Interviewer: The target is a bacterial catechol 2,3-dioxygenase-like lactoylglutathione lyase family enzyme: MIAALDGLGAITLFTEDLARTAAFYRDVFGLPLLFEDDASAAFRFGGTVINVLRADAAHELIEPAPVGGTDAGRRMQLTVWVADTDAVCAQLAEHGVALLNGPVDRPWEQRTATFTDPGGHVWEVAQTLSPAS

The starting nanobody, numbered sequentially along its chain, is: QVQLVESGGGLVQAGDSLRLSCAASGRDYEPLYMGWFRQAPGKERERVASIYVVQDKTDYADSVKGRFTISRDNAKRTLYLQMNTLKPEDTAVYYCAAAYNLRSMYWGQGTQVTVSS

Here is the predicted structure of the unmutated complex.
Amino acid sequence: MIAALDGLGAITLFTEDLARTAAFYRDVFGLPLLFEDDASAAFRFGGTVINVLRADAAHELIEPAPVGGTDAGRRMQLTVWVADTDAVCAQLAEHGVALLNGPVDRPWEQRTATFTDPGGHVWEVAQTLSPAS
Amino acid sequence: QVQLVESGGGLVQAGDSLRLSCAASGRDYEPLYMGWFRQAPGKERERVASIYVVQDKTDYADSVKGRFTISRDNAKRTLYLQMNTLKPEDTAVYYCAAAYNLRSMYWGQGTQVTVSS
């Protein structure tokens, strides 16, 4: 057990299109911009940071592992807990964001929908449902 | 660009207190990290105190816990280090540092703190 590993400082998202991906977090999520330069844009997301980074500037961060391309399969999903999944889906549609799946009631008593940002990162919105209510 | 300028160093006696300041100027970005580091002659630069701004979390080197306090005044864009009960072992050049991205660090020029016994 490593007690120092107790919270997220940032989530760094690699993208081939910094401008479009950063605009997504600014306009769809409405996140405050903390910093930007020619390679990255950082946004405040609650108690953590969404750091959008150009893929061609990411190699030194994860070497010797390669930076995945647009044809790589998805290996992670980020979840936002919401009060009303259907309302969020309607707002996503207003911003021109297409869903990958949902909205749908899951057998684990959540109503979920998924979508991607312009960099191909998968997000889920999830509403906890009352059992048998 | 952001520039960091330290002040408040000097020569003091063991047991005295000092407060270091670090003023940020230039573009008014919000940092992800700010911290104080120090380097004594012939030694490697070491971390003294840190603020993880978004997480609102502070952390200290063991050698300064209970004696040093890091704080920030957002309105003045100023980072502080309150150093109480100073020891000769605290003698060093103290550097302010800030990170606005996860790939680089901005550094001040440093301020000398000398603690005589």

Designer: Every structure and binding effect here is computed, not measured.

Interviewer: The first step is V54L, in the nanobody's CDR2. What does the valine touch, and how does leucine fare?

Designer: V54 nestles against the target's R44, G47, T48 and V49. With leucine, the design is predicted to bind far more weakly, and no reliable bound arrangement emerges. The longer side chain may not fit.

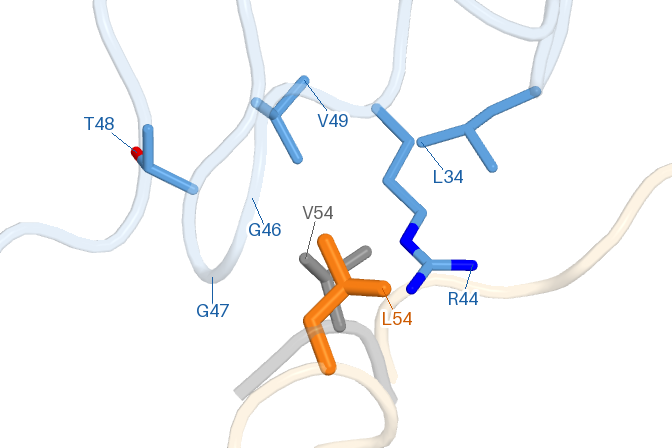
V54L beside target R44, G47, T48 and V49, with the old side chain gray, the new one orange and target residues blue. Dashes in these pictures mark polar contacts in a single prediction; only those that persist from model to model count as bonds in the text.

Interviewer: What about V54K, at the same spot?

Designer: It is much less likely to bind, by the model, which cannot settle on a placement. Lysine probably puts an unwelcome positive charge near the target's R44.

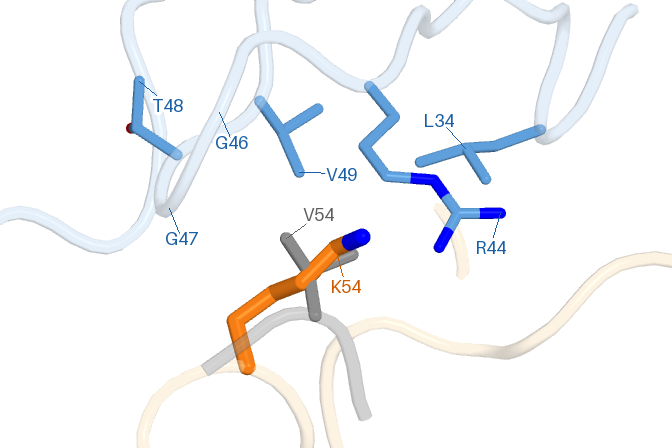
V54K with target R44, G47, T48 and V49.

Interviewer: And V54W?

Designer: Tryptophan is expected to reduce affinity sharply, again leaving no dependable complex. Its rings presumably need more room than this site offers.

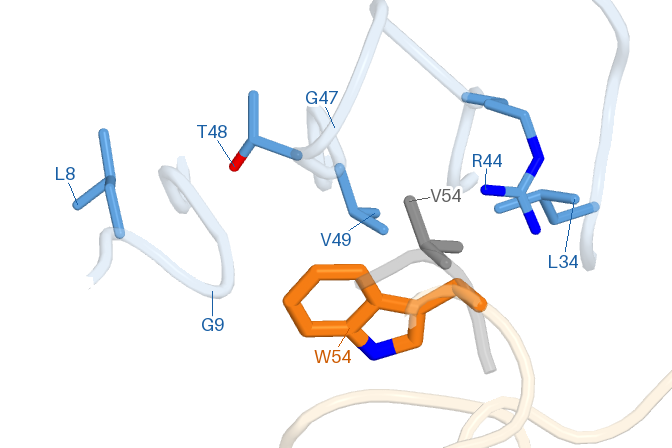
V54W with target G9, R44, G47 and V49.

Interviewer: In CDR3, Y100 rests against the target's F35. What does Y100L do?

Designer: The design is predicted to bind far worse, with no credible docking. Leucine is hydrophobic, but may be a poor substitute for one aromatic ring meeting another.

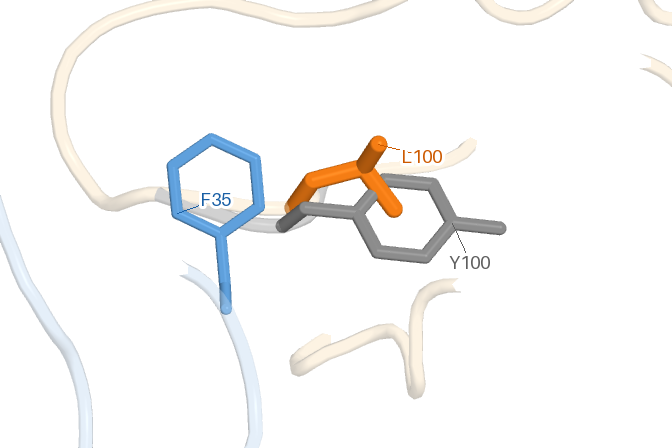
Y100L with target F35.

Interviewer: Then Y100K, facing that same phenylalanine?

Designer: Binding becomes far less likely, by the model, and the arrangement is uncertain. A flexible, charged chain probably cannot replace tyrosine's flat face.

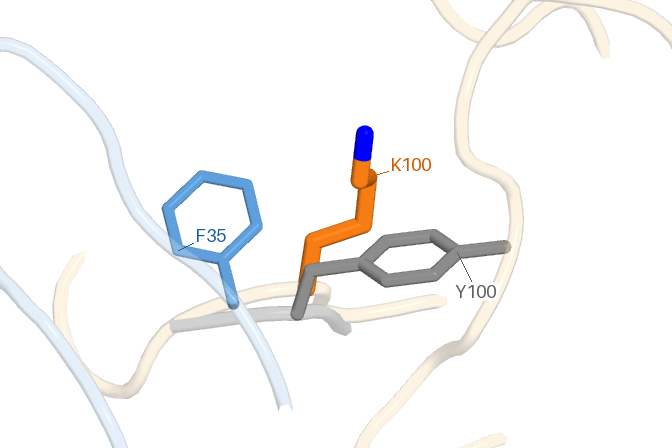
Y100K with target F35.

Interviewer: In CDR1, Y29 lies against the target's L34 and F35 and hydrogen-bonds to the backbone of E36. How does Y29D fare?

Designer: A large drop in affinity is expected, with no trustworthy pose to inspect. Aspartate removes the ring and may also be repelled by the acidic E36.

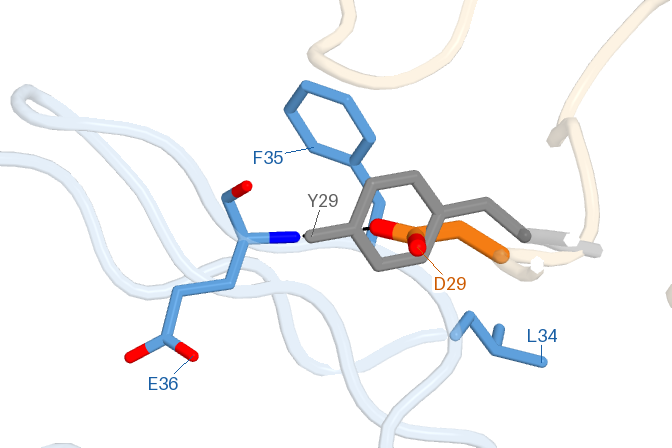
Y29D with target L34, F35 and E36.

Interviewer: Also in CDR1, L32 touches the target's V49. What happens with L32F?

Designer: It is predicted to bind more weakly. F32 makes no lasting target contact, and the nanobody's R103 loses its hydrogen bond to the target's S40. The rigid ring may not settle where leucine does.

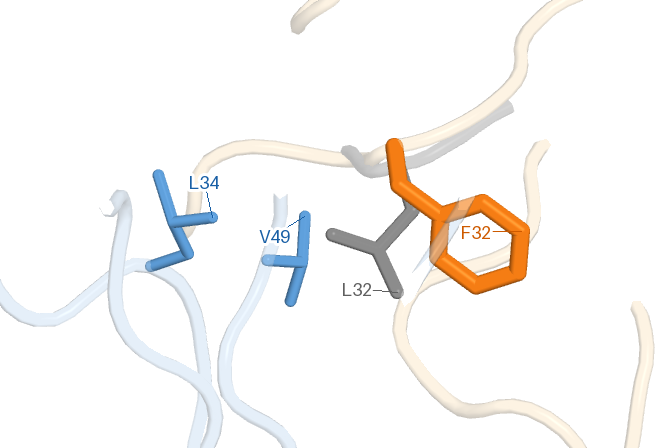
L32F with target L34 and V49.

Interviewer: CDR1's E30 leans on the target's L34, and their backbones share a hydrogen bond. What about E30V?

Designer: This edit is expected to enhance affinity, and it becomes the incumbent. V30 keeps both interactions, although the nanobody loses packing between V54 and G47 and between Q55 and G9, along with R103's bond to S40. The contacts alone don't explain the gain. Valine may simply suit a hydrophobic neighbour and strand-like backbone pairing better than glutamate does.

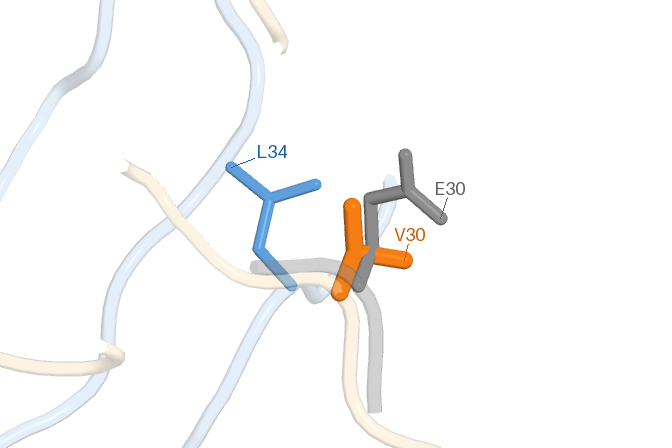
E30V with target L34.

Interviewer: In this incumbent, V54 contacts the target's R44, T48 and V49, and its backbone hydrogen-bonds to R44. What does V54T do?

Designer: It is predicted to bind much more weakly, and no convincing complex forms. Threonine has nearly valine's shape but trades a methyl for a hydroxyl. With the larger replacements, that suggests the site needs something both compact and nonpolar.

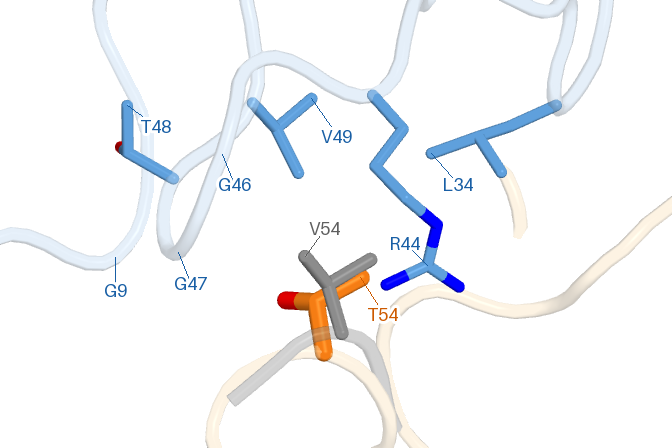
V54T with target R44, T48 and V49.

Interviewer: L32 still touches the target's V49. How does L32F fare alongside V30?

Designer: It is predicted to bind worse than the incumbent. Phenylalanine again finds no stable contact, so the mismatch seems local, whichever of the two residues occupies position 30.

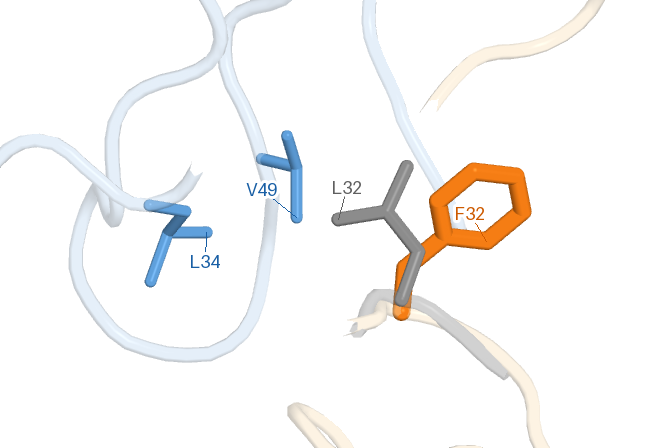
L32F in the V30 design, with target L34 and V49.

Interviewer: CDR3's L102 only grazes the target's A10, T12, N51 and L61. What about L102R?

Designer: By the model, it is far less likely to bind, with no well-defined placement. Even a lightly touching residue can be constrained: this uncharged patch may have no way to accommodate a long, charged side chain.

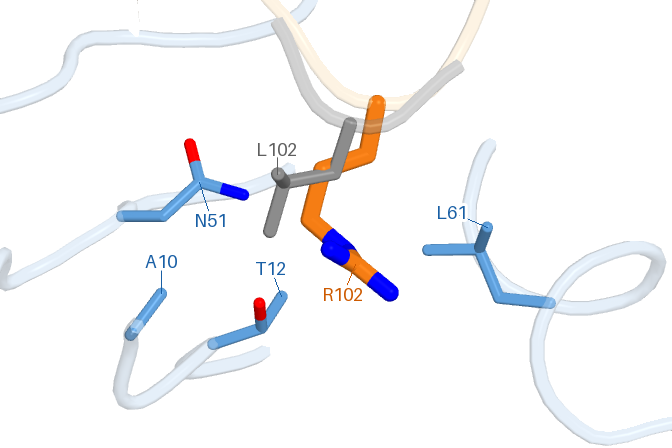
L102R with target A10, T12, N51 and L61.

Interviewer: Y29 now lies against the target's F35 and E36, still bonding to E36's backbone. What does Y29V give?

Designer: Weaker binding is predicted. V29 touches only F35. The nanobody's R27 picks up a hydrogen bond to E36's backbone, but apparently cannot make up for the tyrosine.

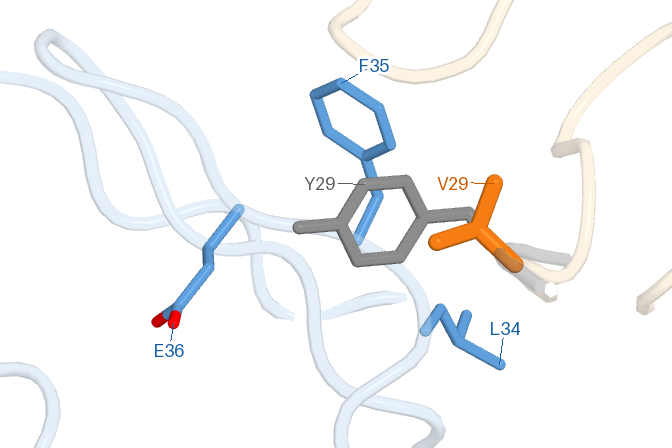
Y29V with target L34, F35 and E36.

Interviewer: And Y29A, in place of that same tyrosine?

Designer: Alanine is expected to reduce affinity too. It keeps contact with F35, while the nanobody's R27 and Q55 gain bonds to the backbones of the target's E36 and L8, respectively. New hydrogen bonds elsewhere do not seem to repay the loss of a well-placed ring.

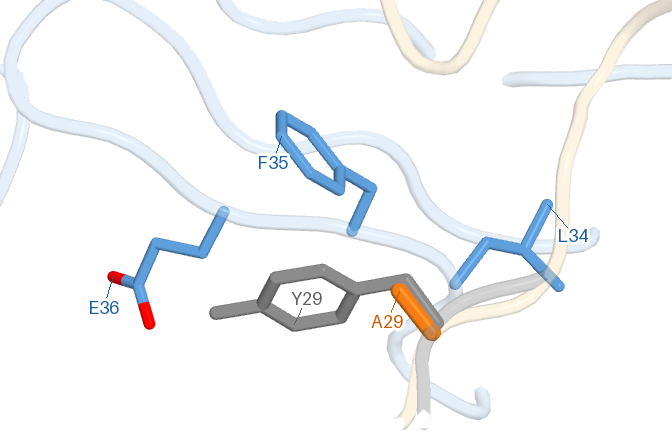
Y29A with target L34, F35 and E36.

Interviewer: Next is L102V, where leucine brushes the target's A10, T12, N51 and L61.

Designer: That design is predicted to bind worse. V102 sits against L61, but the neighbouring R103 loses its own contact with L61. Taken with arginine's result, leucine may offer the size and nonpolar character that best seat this loop.

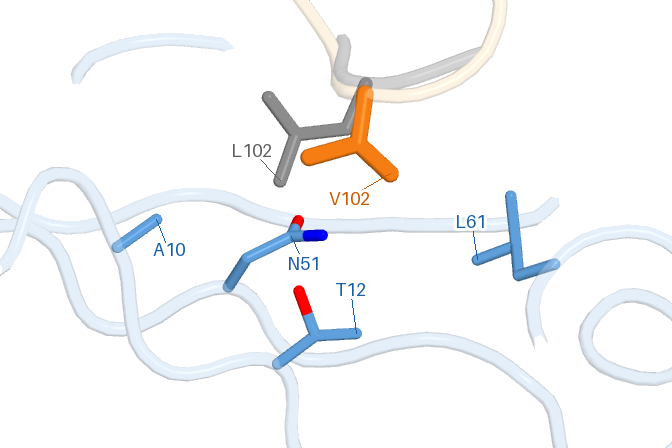
L102V with target A10, T12, N51 and L61.

Interviewer: N101, in CDR3, touches the target's F35 and hydrogen-bonds to D37. What about N101T?

Designer: It is less likely to bind, by the model. T101 retains the F35 contact but loses the bond to D37, probably because its hydroxyl cannot reach as far as asparagine's amide.

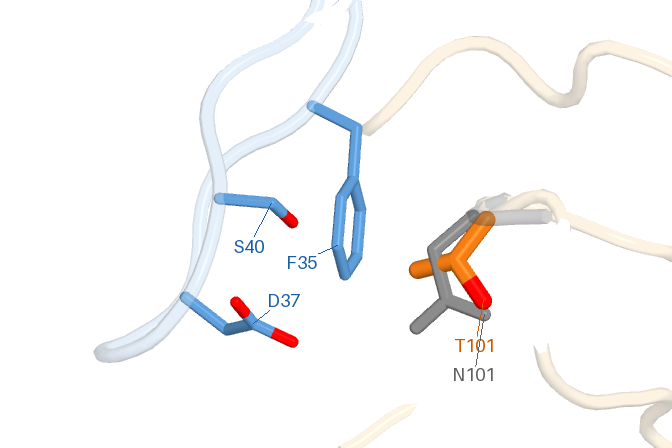
N101T with target F35, D37 and S40.

Interviewer: A99, also in CDR3, has no persistent contact with the target. What does A99D do?

Designer: The design is predicted to bind more tightly and becomes the incumbent, carrying V30 and D99. The aspartate makes no steady target contact either, but R103 regains its hydrogen bond to the target's S40. The effect may be indirect, with D99 helping to hold the loop in shape.

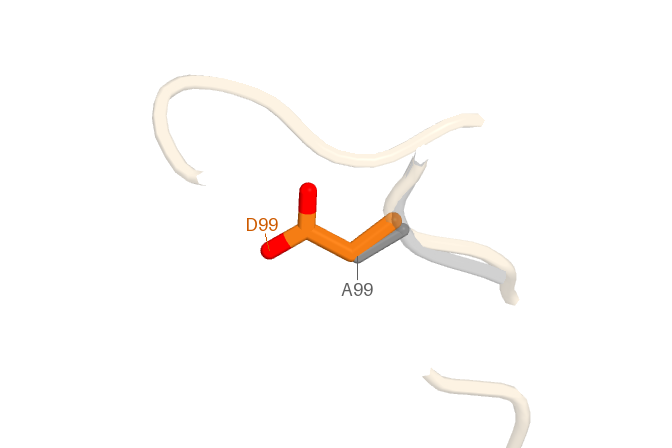
A99D, with no target residue close enough to be drawn.

Interviewer: Here Y29 contacts the target's L34, F35 and E36 and bonds to E36's backbone. How does Y29H fare?

Designer: Histidine is expected to reduce affinity. H29 touches only F35 and lacks the bond to E36, though the nanobody's V54 gains a backbone bond to R44. A smaller ring apparently cannot match tyrosine's reach.

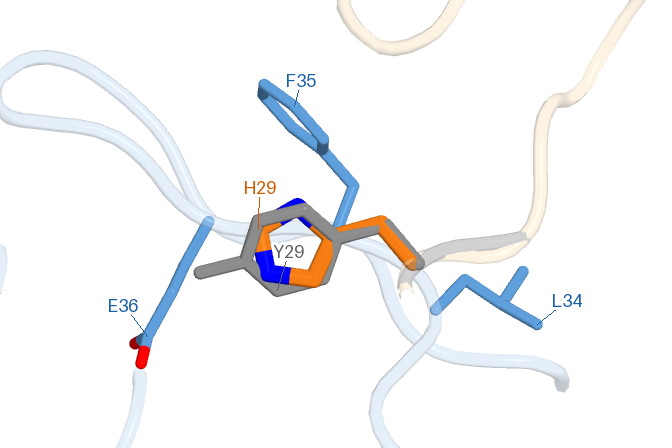
Y29H with target L34, F35 and E36.

Interviewer: Which design is best overall?

Designer: E30V+A99D, which is predicted to bind far better than the start, though confidence in its modelled interface is only moderate. Its sequence is: QVQLVESGGGLVQAGDSLRLSCAASGRDYVPLYMGWFRQAPGKERERVASIYVVQDKTDYADSVKGRFTISRDNAKRTLYLQMNTLKPEDTAVYYCAADYNLRSMYWGQGTQVTVSS

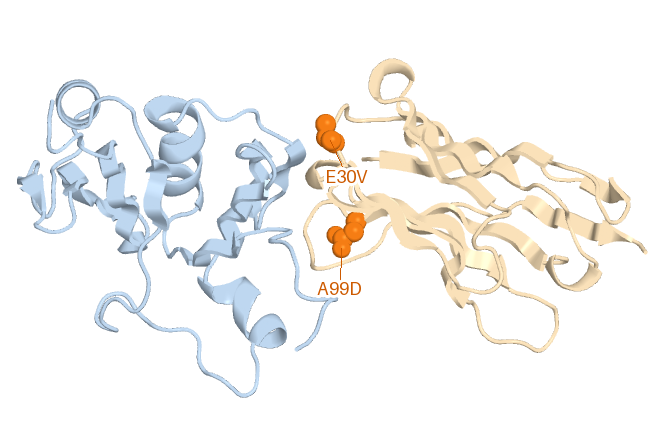
The final complex, with the target pale blue, the nanobody pale orange and the side chains changed from the start as orange spheres.

Interviewer: What does this target want from a binder?

Designer: The predictions favor tyrosines at nanobody positions 29 and 100, both against the target's F35, with Y29 also bonding to E36's backbone. They favor valine at 30, pairing with L34, leucine at 32 against V49, and a compact, nonpolar valine at 54 against R44, T48 and V49.

In CDR3, they favor N101 bonding to the target's D37, leucine at 102 beside N51, and aspartate at 99, perhaps as loop support. R103 forms a salt bridge with D37, bonds to S40 and touches L53 and L61. In CDR2, Q55 bonds to the backbones of G9 and G47, and K57 pairs with D6. Those three nanobody residues are never varied, so their importance is inferred from contacts alone.

The predictions argue against giving up either tyrosine, adding bulk at 32 or 54, adding polarity at 54, shortening the reach of 101 or 102, and putting a positive charge at 102.